# Substitutions in a minibinder against a bacterial four-helix bundle protein

The site on this bacterial four-helix bundle protein poses a mixed chemical problem. Its helices expose aromatic and aliphatic side chains among charged and polar groups, so a binder must cover nonpolar surface while accommodating neighbours that prefer water or hydrogen bonds.

Target sequence: MAKGEWGSPKDLKARTQELALRVIRLTRALPSSPEGWVLGKQVLRSGTAVGANYRSCQRGKSKADFIAKLAVAEEEADETCYWLELIIGAELLPRERVEPILREAMEITAILTAAGKTAKENREK

Starting 63-residue minibinder: MKKLTEREWFILRFLIRNFQSLFEAYEAAKKSKDKSPGHQFFIEALAEALKSIAQRIKDLLNR

In silico complex, binder last:
């Protein structure tokens, strides 16, 4: 469970911001090599975009606008999972260092996917 | 308690973890001071997802 030190569950705005900060710190640890530079750039872009797009969907004026913008946040979260999986698989950083970040990114993706699916189903009612 | 197959135990654990994760997100969203329409759409979507998962768990246990 992703809880803050205050004992209350953090909302997704806070969780996506923390994910972005953890991704930023992760990229600083990547090797100074072509694969480190490319994967670092990719995960930095996608990992910081999750929260940005989540905030945008919160300001959606219609259900259709909300659904469209939520889908972007979901795509960025899923892409972040992929880049983190590559970092692990290519052994650019120790698995134990990356897995906690990947686990959170996977949870955020699952939440966004579930919300997107049911929001689409409710729109069609 | 009915005996579950190995596959059914895997599915049950998966559903329970998803429910817990969504419920925490739902509770946190409800406590937020964010009053925007998009935030309300998100809360509603999470509530519906939780109902769906709860029904899948109920169906699995009542097979």
């Amino acid at each position: 469970m992703a809880k803050g030190e205050w004992g209350s569950p953090k909302d997704l705005k806070a969780r996506t911001q923390e994910l972005a900060l953890r991704v930023i710190r992760l990229t600083r640890a990547l090797p100074s090599s072509p694969e480190g530079w490319v994967l670092g750039k990719q995960v930095l872009r996608s990992g910081t975009a999750v929260g940005a797009n989540y905030r945008s969907c919160q300001r959606g004026k219609s259900k259709a606008d909300f659904i469209a913008k939520l889908a972007v946040a979901e795509e960025e979260a899923d892409e972040t999972c992929y880049w983190l999986e590559l970092i692990i698989g290519a052994e650019l950083l120790p698995r134990e260092r990356v897995e906690p970040i990947l686990r959170e990114a996977m949870e955020i993706t699952a939440i966004l996917t579930a919300a997107g699916k049911t929001a689409k189903e409710n729109r069609e009612k | 308690m009915k005996k579950l197959t190995e596959r059914e135990w895997f599915i049950l654990r998966f559903l329970i973890r998803n429910f817990q994760s969504l419920f925490e997100a739902y509770e946190a969203a409800k406590k937020s001071k964010d009053k925007s329409p998009g935030h309300q759409f998100f809360i509603e979507a999470l509530a519906e997802a939780l109902k769906s998962i709860a029904q899948r768990i109920k169906d699995l246990l009542n097979r």

All structures and outcomes were computed rather than measured, each effect coming from a comparison of scores for predicted interfaces. Each trial modified the best design so far, called the reference. Residues belong to the binder unless labelled as the target's.

## Trial 1

A25L, G38S, F41I and E48K together scored far below the starting design. Originally, A25 lay against target I111, G38 hydrogen-bonded to target Q58 backbone to backbone, F41 covered target S62, K63 and F66, and E48 touched target T118. The variant could not be placed reliably, leaving the cause unresolved.

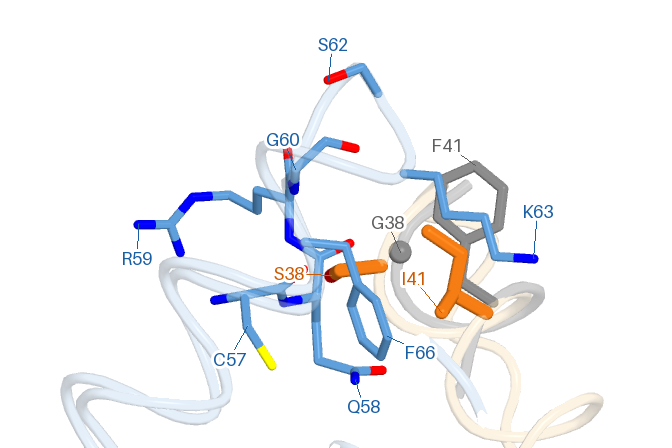
F41I and G38S, superposed on the reference near target Q58, K63 and F66, with old side chains gray, new ones orange and target residues blue. In every panel, a dashed line is a polar contact in that particular model; the text counts only contacts that most of the models share.

## Trial 2

S21D with F41I was predicted to impair binding severely. S21 had only grazed target E107, whereas D21 brought a like charge close to it. I41 kept target K63 and F66 but lost target S62. Both repulsion and reduced coverage may have contributed.

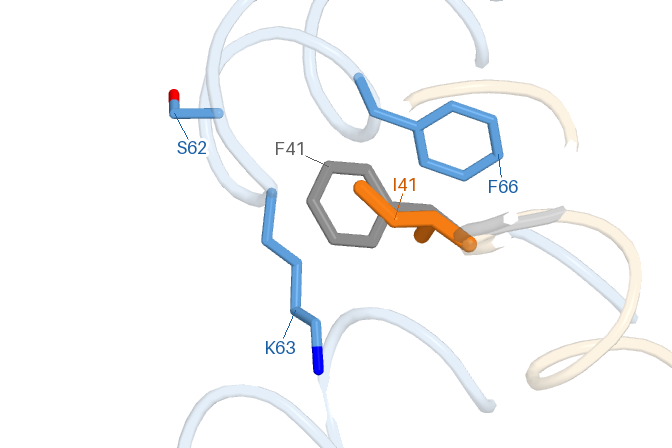
F41I beside target S62, K63 and F66.

## Trial 3

The combination of E24I, A25Y, F41Y and A49G was far inferior by the score, and no dependable pose emerged. Tyrosine may have crowded the space where A25 met target I111, while glycine removed the methyl group that A49 presented to target A114.

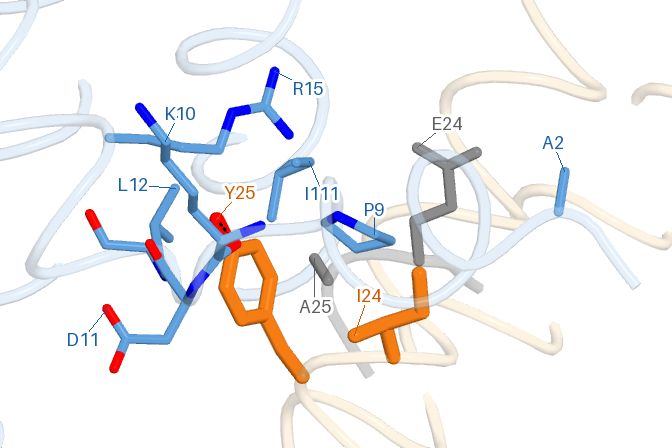
A25Y and E24I near target P9, L12 and I111.

## Trial 4

With F41H and F42Y, predicted binding was greatly reduced. F42 had occupied a hydrophobic patch formed by target L12, Y54, F66, L70 and A115. Both replacement rings carry polar groups that may be costly to bury, although the variant's placement was too uncertain to show this.

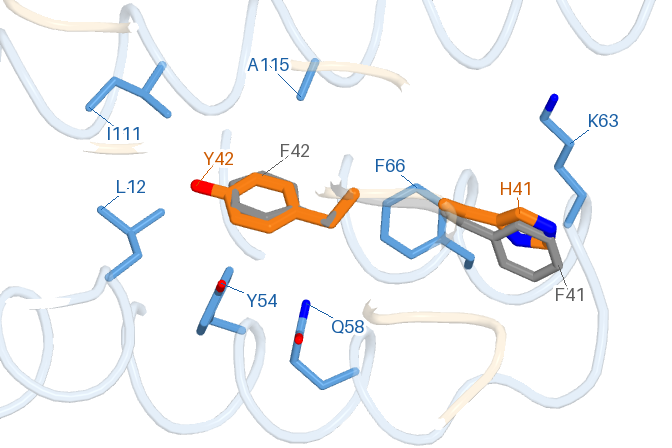
F42Y and F41H, superposed on the reference near target Y54, K63 and F66.

## Trial 5

E24Q with F42L scored below the reference. Position 24 shifted from target M1 to target P9. L42 retained target Y54 and F66 but no longer reached target L12, L70 or A115. The thinner packing plausibly outweighed the gains of S21, which hydrogen-bonded to target E107 and contacted target I111.

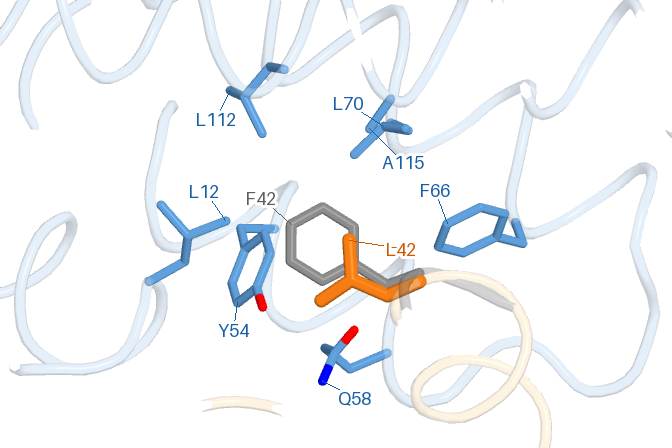
F42L among target L12, Y54, F66 and L70.

## Trial 6

S32H and A45M were predicted to impair binding greatly. H32 gained a hydrogen bond to target D11, and M45 reached target N122. However, the backbone hydrogen bonds from position 45 to target T118 and from G38 to target Q58 disappeared, suggesting that added bulk displaced the binder's second helix.

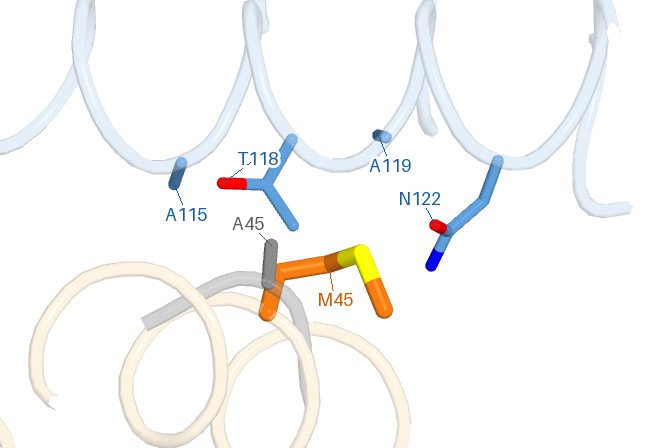
A45M beside target A115, T118, A119 and N122.

## Trial 7

The pair E24D and E48I was inferior by the score. D24 contacted target P9 in place of target M1, while I48 kept target T118 and added target N122. These contacts did not readily explain the decline.

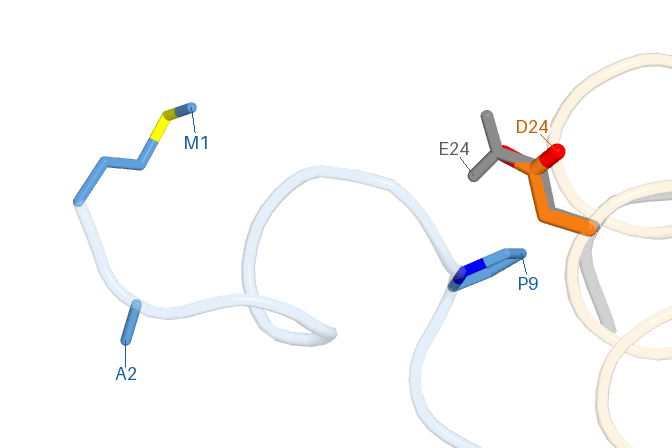
E24D near target M1, A2 and P9.

## Trial 8

A28D, P37T, E44Q and E48H scored far below the reference. A28 had rested on target P9 and D11; D28 left the proline and lay against target K10 and D11, perhaps unfavorably pairing acids. Positions 37 and 44 remained peripheral, and a hydrogen bond from H48 to target N122 did not rescue the variant.

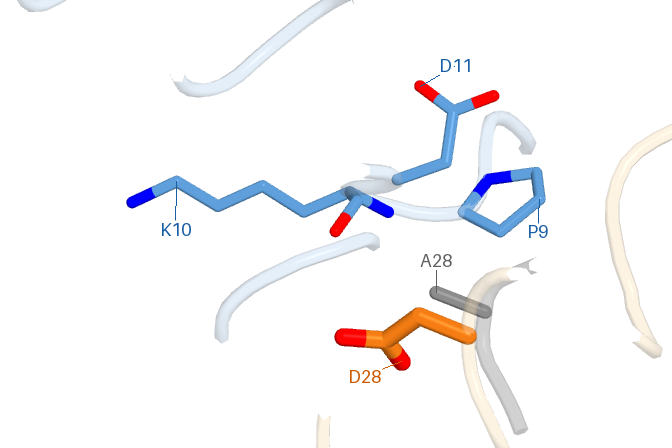
A28D beside target P9, K10 and D11.

## Trial 9

E24R with F41W was predicted to improve binding, and both were carried forward. R24 replaced the contact with target M1 by a salt bridge to target E107, which also gained a hydrogen bond from S21. W41 retained target S62, K63 and F66, possibly covering them better with its larger ring system. Neither substitution was tested alone.

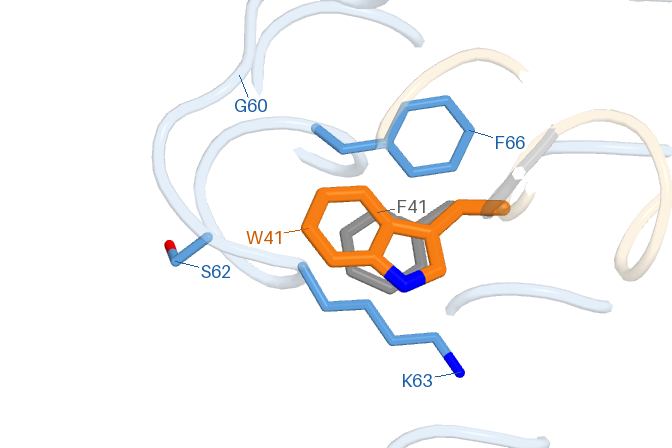
F41W beside target S62, K63 and F66.

## Trial 10

After G38W and A49S, predicted binding was sharply reduced from that of the new reference, and the pose was uncertain. Tryptophan may have blocked the close backbone approach of G38 to target Q58, while serine added polarity where A49 had met target A114.

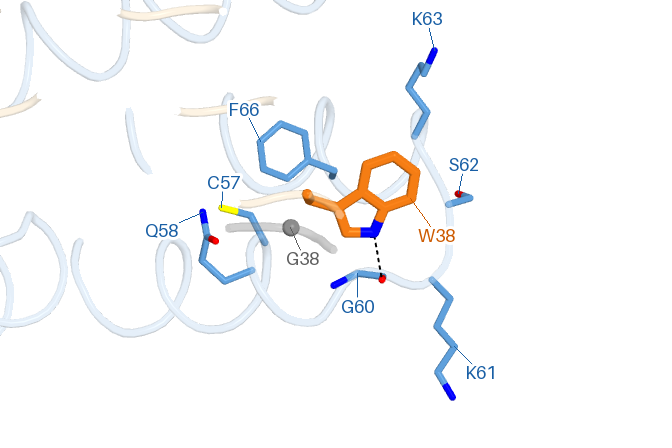
G38W near target C57, Q58 and G60.

## Trial 11

The variant carrying S21D, A28E, D34S and F42P was far inferior by the score. Its contacts could not be assigned. Proline removed the ring that filled the hydrophobic patch and probably disturbed the helix, while the new acids risked repulsion from target E107 and D11.

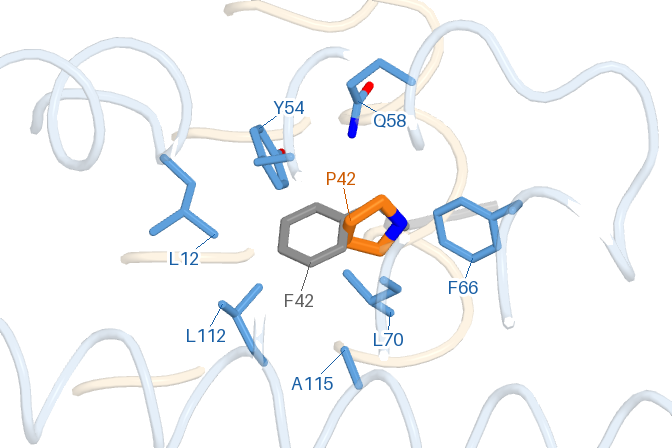
F42P, superposed on the reference near target Y54, F66 and L70.

## Trial 12

A28Y, K31H, H39Q and A45T were together predicted to impair binding strongly. Y28 additionally reached target K10, but hydrogen bonds were lost from K31 to the backbone of target G7, from the H39 side chain to target Q58, and from the A45 backbone to target T118. Extra packing apparently did not compensate.

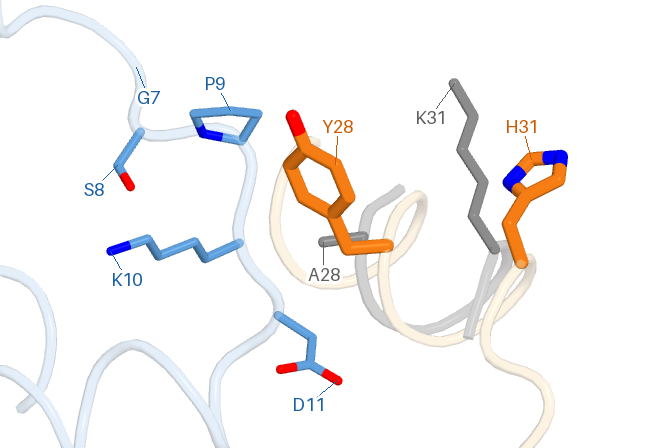
A28Y and K31H near target G7, P9, K10 and D11.

## Trial 13

L22K, A25M, K31L and F42M scored far below the reference, without a trustworthy pose. Lysine introduced charge where L22 had covered target I111 and A114, and flexible methionine replaced the flat F42 ring. Either could have disrupted the nonpolar centre of the interface.

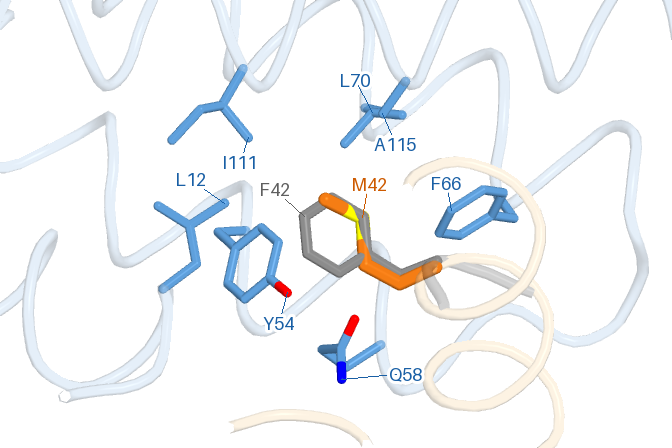
F42M among target L12, Y54, F66 and L70.

## Trial 14

With N18P, A28V, K31F and E48D, predicted binding was greatly reduced. V28 kept the partners of alanine, and D48 added a hydrogen bond to target N122, but F31 lost the bond to target G7. Proline may also have destabilized the binder's first helix, where N18 had only brushed target A110.

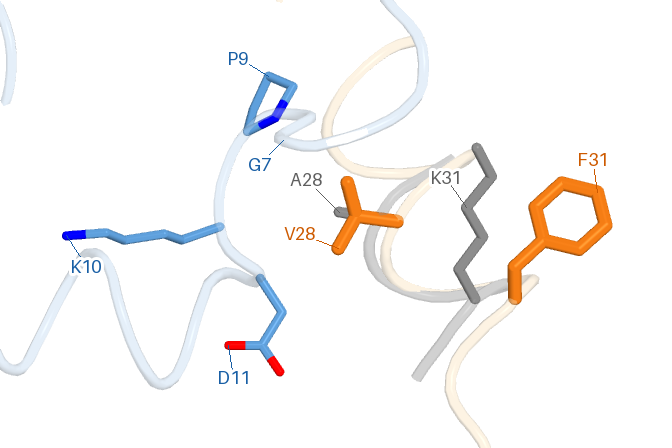
A28V and K31F near target G7, P9 and D11.

## Trial 15

A28H with L46H was far inferior by the score, and the binding geometry was unresolved. Histidine may have fitted poorly where A28 met target P9 and D11. L46 had scarcely reached target I111 and A115, so its replacement might instead have disturbed the binder's own packing.

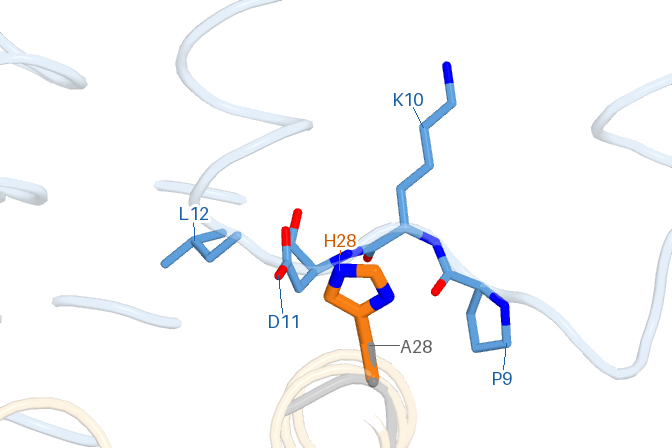
A28H, superposed on the reference beside target P9, K10 and D11.

## Trial 16

K31V and G38W scored far below the reference and yielded no reliable placement. Valine cannot reproduce the side-chain hydrogen bond from K31 to target G7. As G38W also appeared in trial 10, crowding near target Q58 was a plausible shared cause, although never isolated.

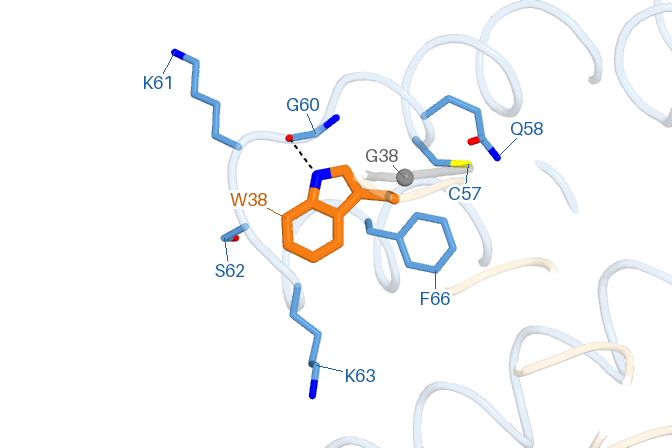
G38W near target Q58, G60 and S62.

## Trial 17

The combination of F19Y, S21N, K31R and E48D was superior by the score and became the reference. Where S21 had bonded to target E107, N21 bonded to that residue's backbone and also contacted target I111, as F42 now did. D48 kept target T118 and hydrogen-bonded to target N122.

These gains may have outweighed the loss of the R24 salt bridge and of the bond from position 31 to target G7. Position 19 still made no persistent target contact. No single substitution could be credited, and E48D had also been part of the much poorer variant in trial 14.

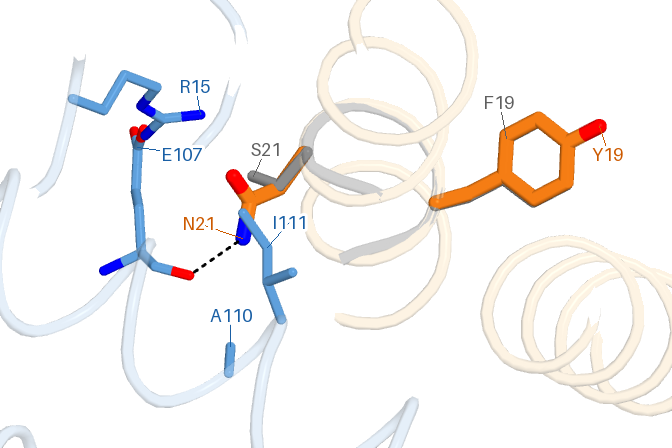
S21N and F19Y, with target R15, E107, A110 and I111.

## Trial 18

W9R and E27V left predicted binding essentially unchanged and were not retained. Neither position engaged the target consistently before or after substitution, which fitted the neutral outcome.

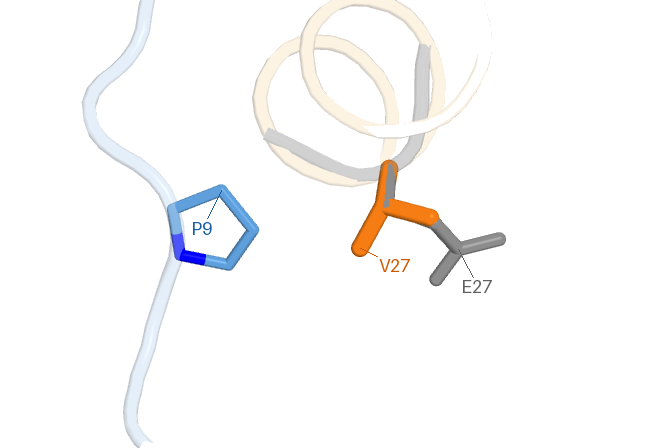
E27V, with target P9.

## Final design and preferences of the site

The best design was that of trial 17, which scored above the start and had a confidently predicted interface. It carried F19Y, S21N, E24R, K31R, F41W and E48D.

Final sequence: MKKLTEREWFILRFLIRNYQNLFRAYEAAKRSKDKSPGHQWFIEALADALKSIAQRIKDLLNR

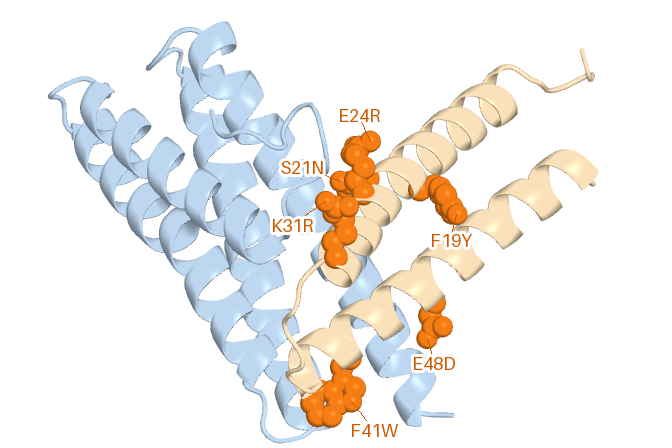
The final complex, with the target pale blue, the binder pale orange and side chains differing from the start as orange spheres.

Because substitutions were always combined, preferences at single positions remain inferences. The predictions favored an aromatic centre, with phenylalanine at 42 in the patch around target Y54, F66 and L70, and tryptophan at 41 across target S62, K63 and F66. Nonpolar L22 covered target I111 and A114, while small residues occupied the close approaches: glycine at 38 and alanine at 25, 28, 45 and 49.

Around this centre, the favored design used hydrogen bonds: S36, G38 and H39 to target Q58, N21 to the backbone of target E107, the A45 backbone to target T118, and D48 to target N122. The predictions disfavored variants with bulk at the close approaches, acids at 21 or 28, smaller or more polar replacements for the central aromatics, charge at 22, or proline within either helix.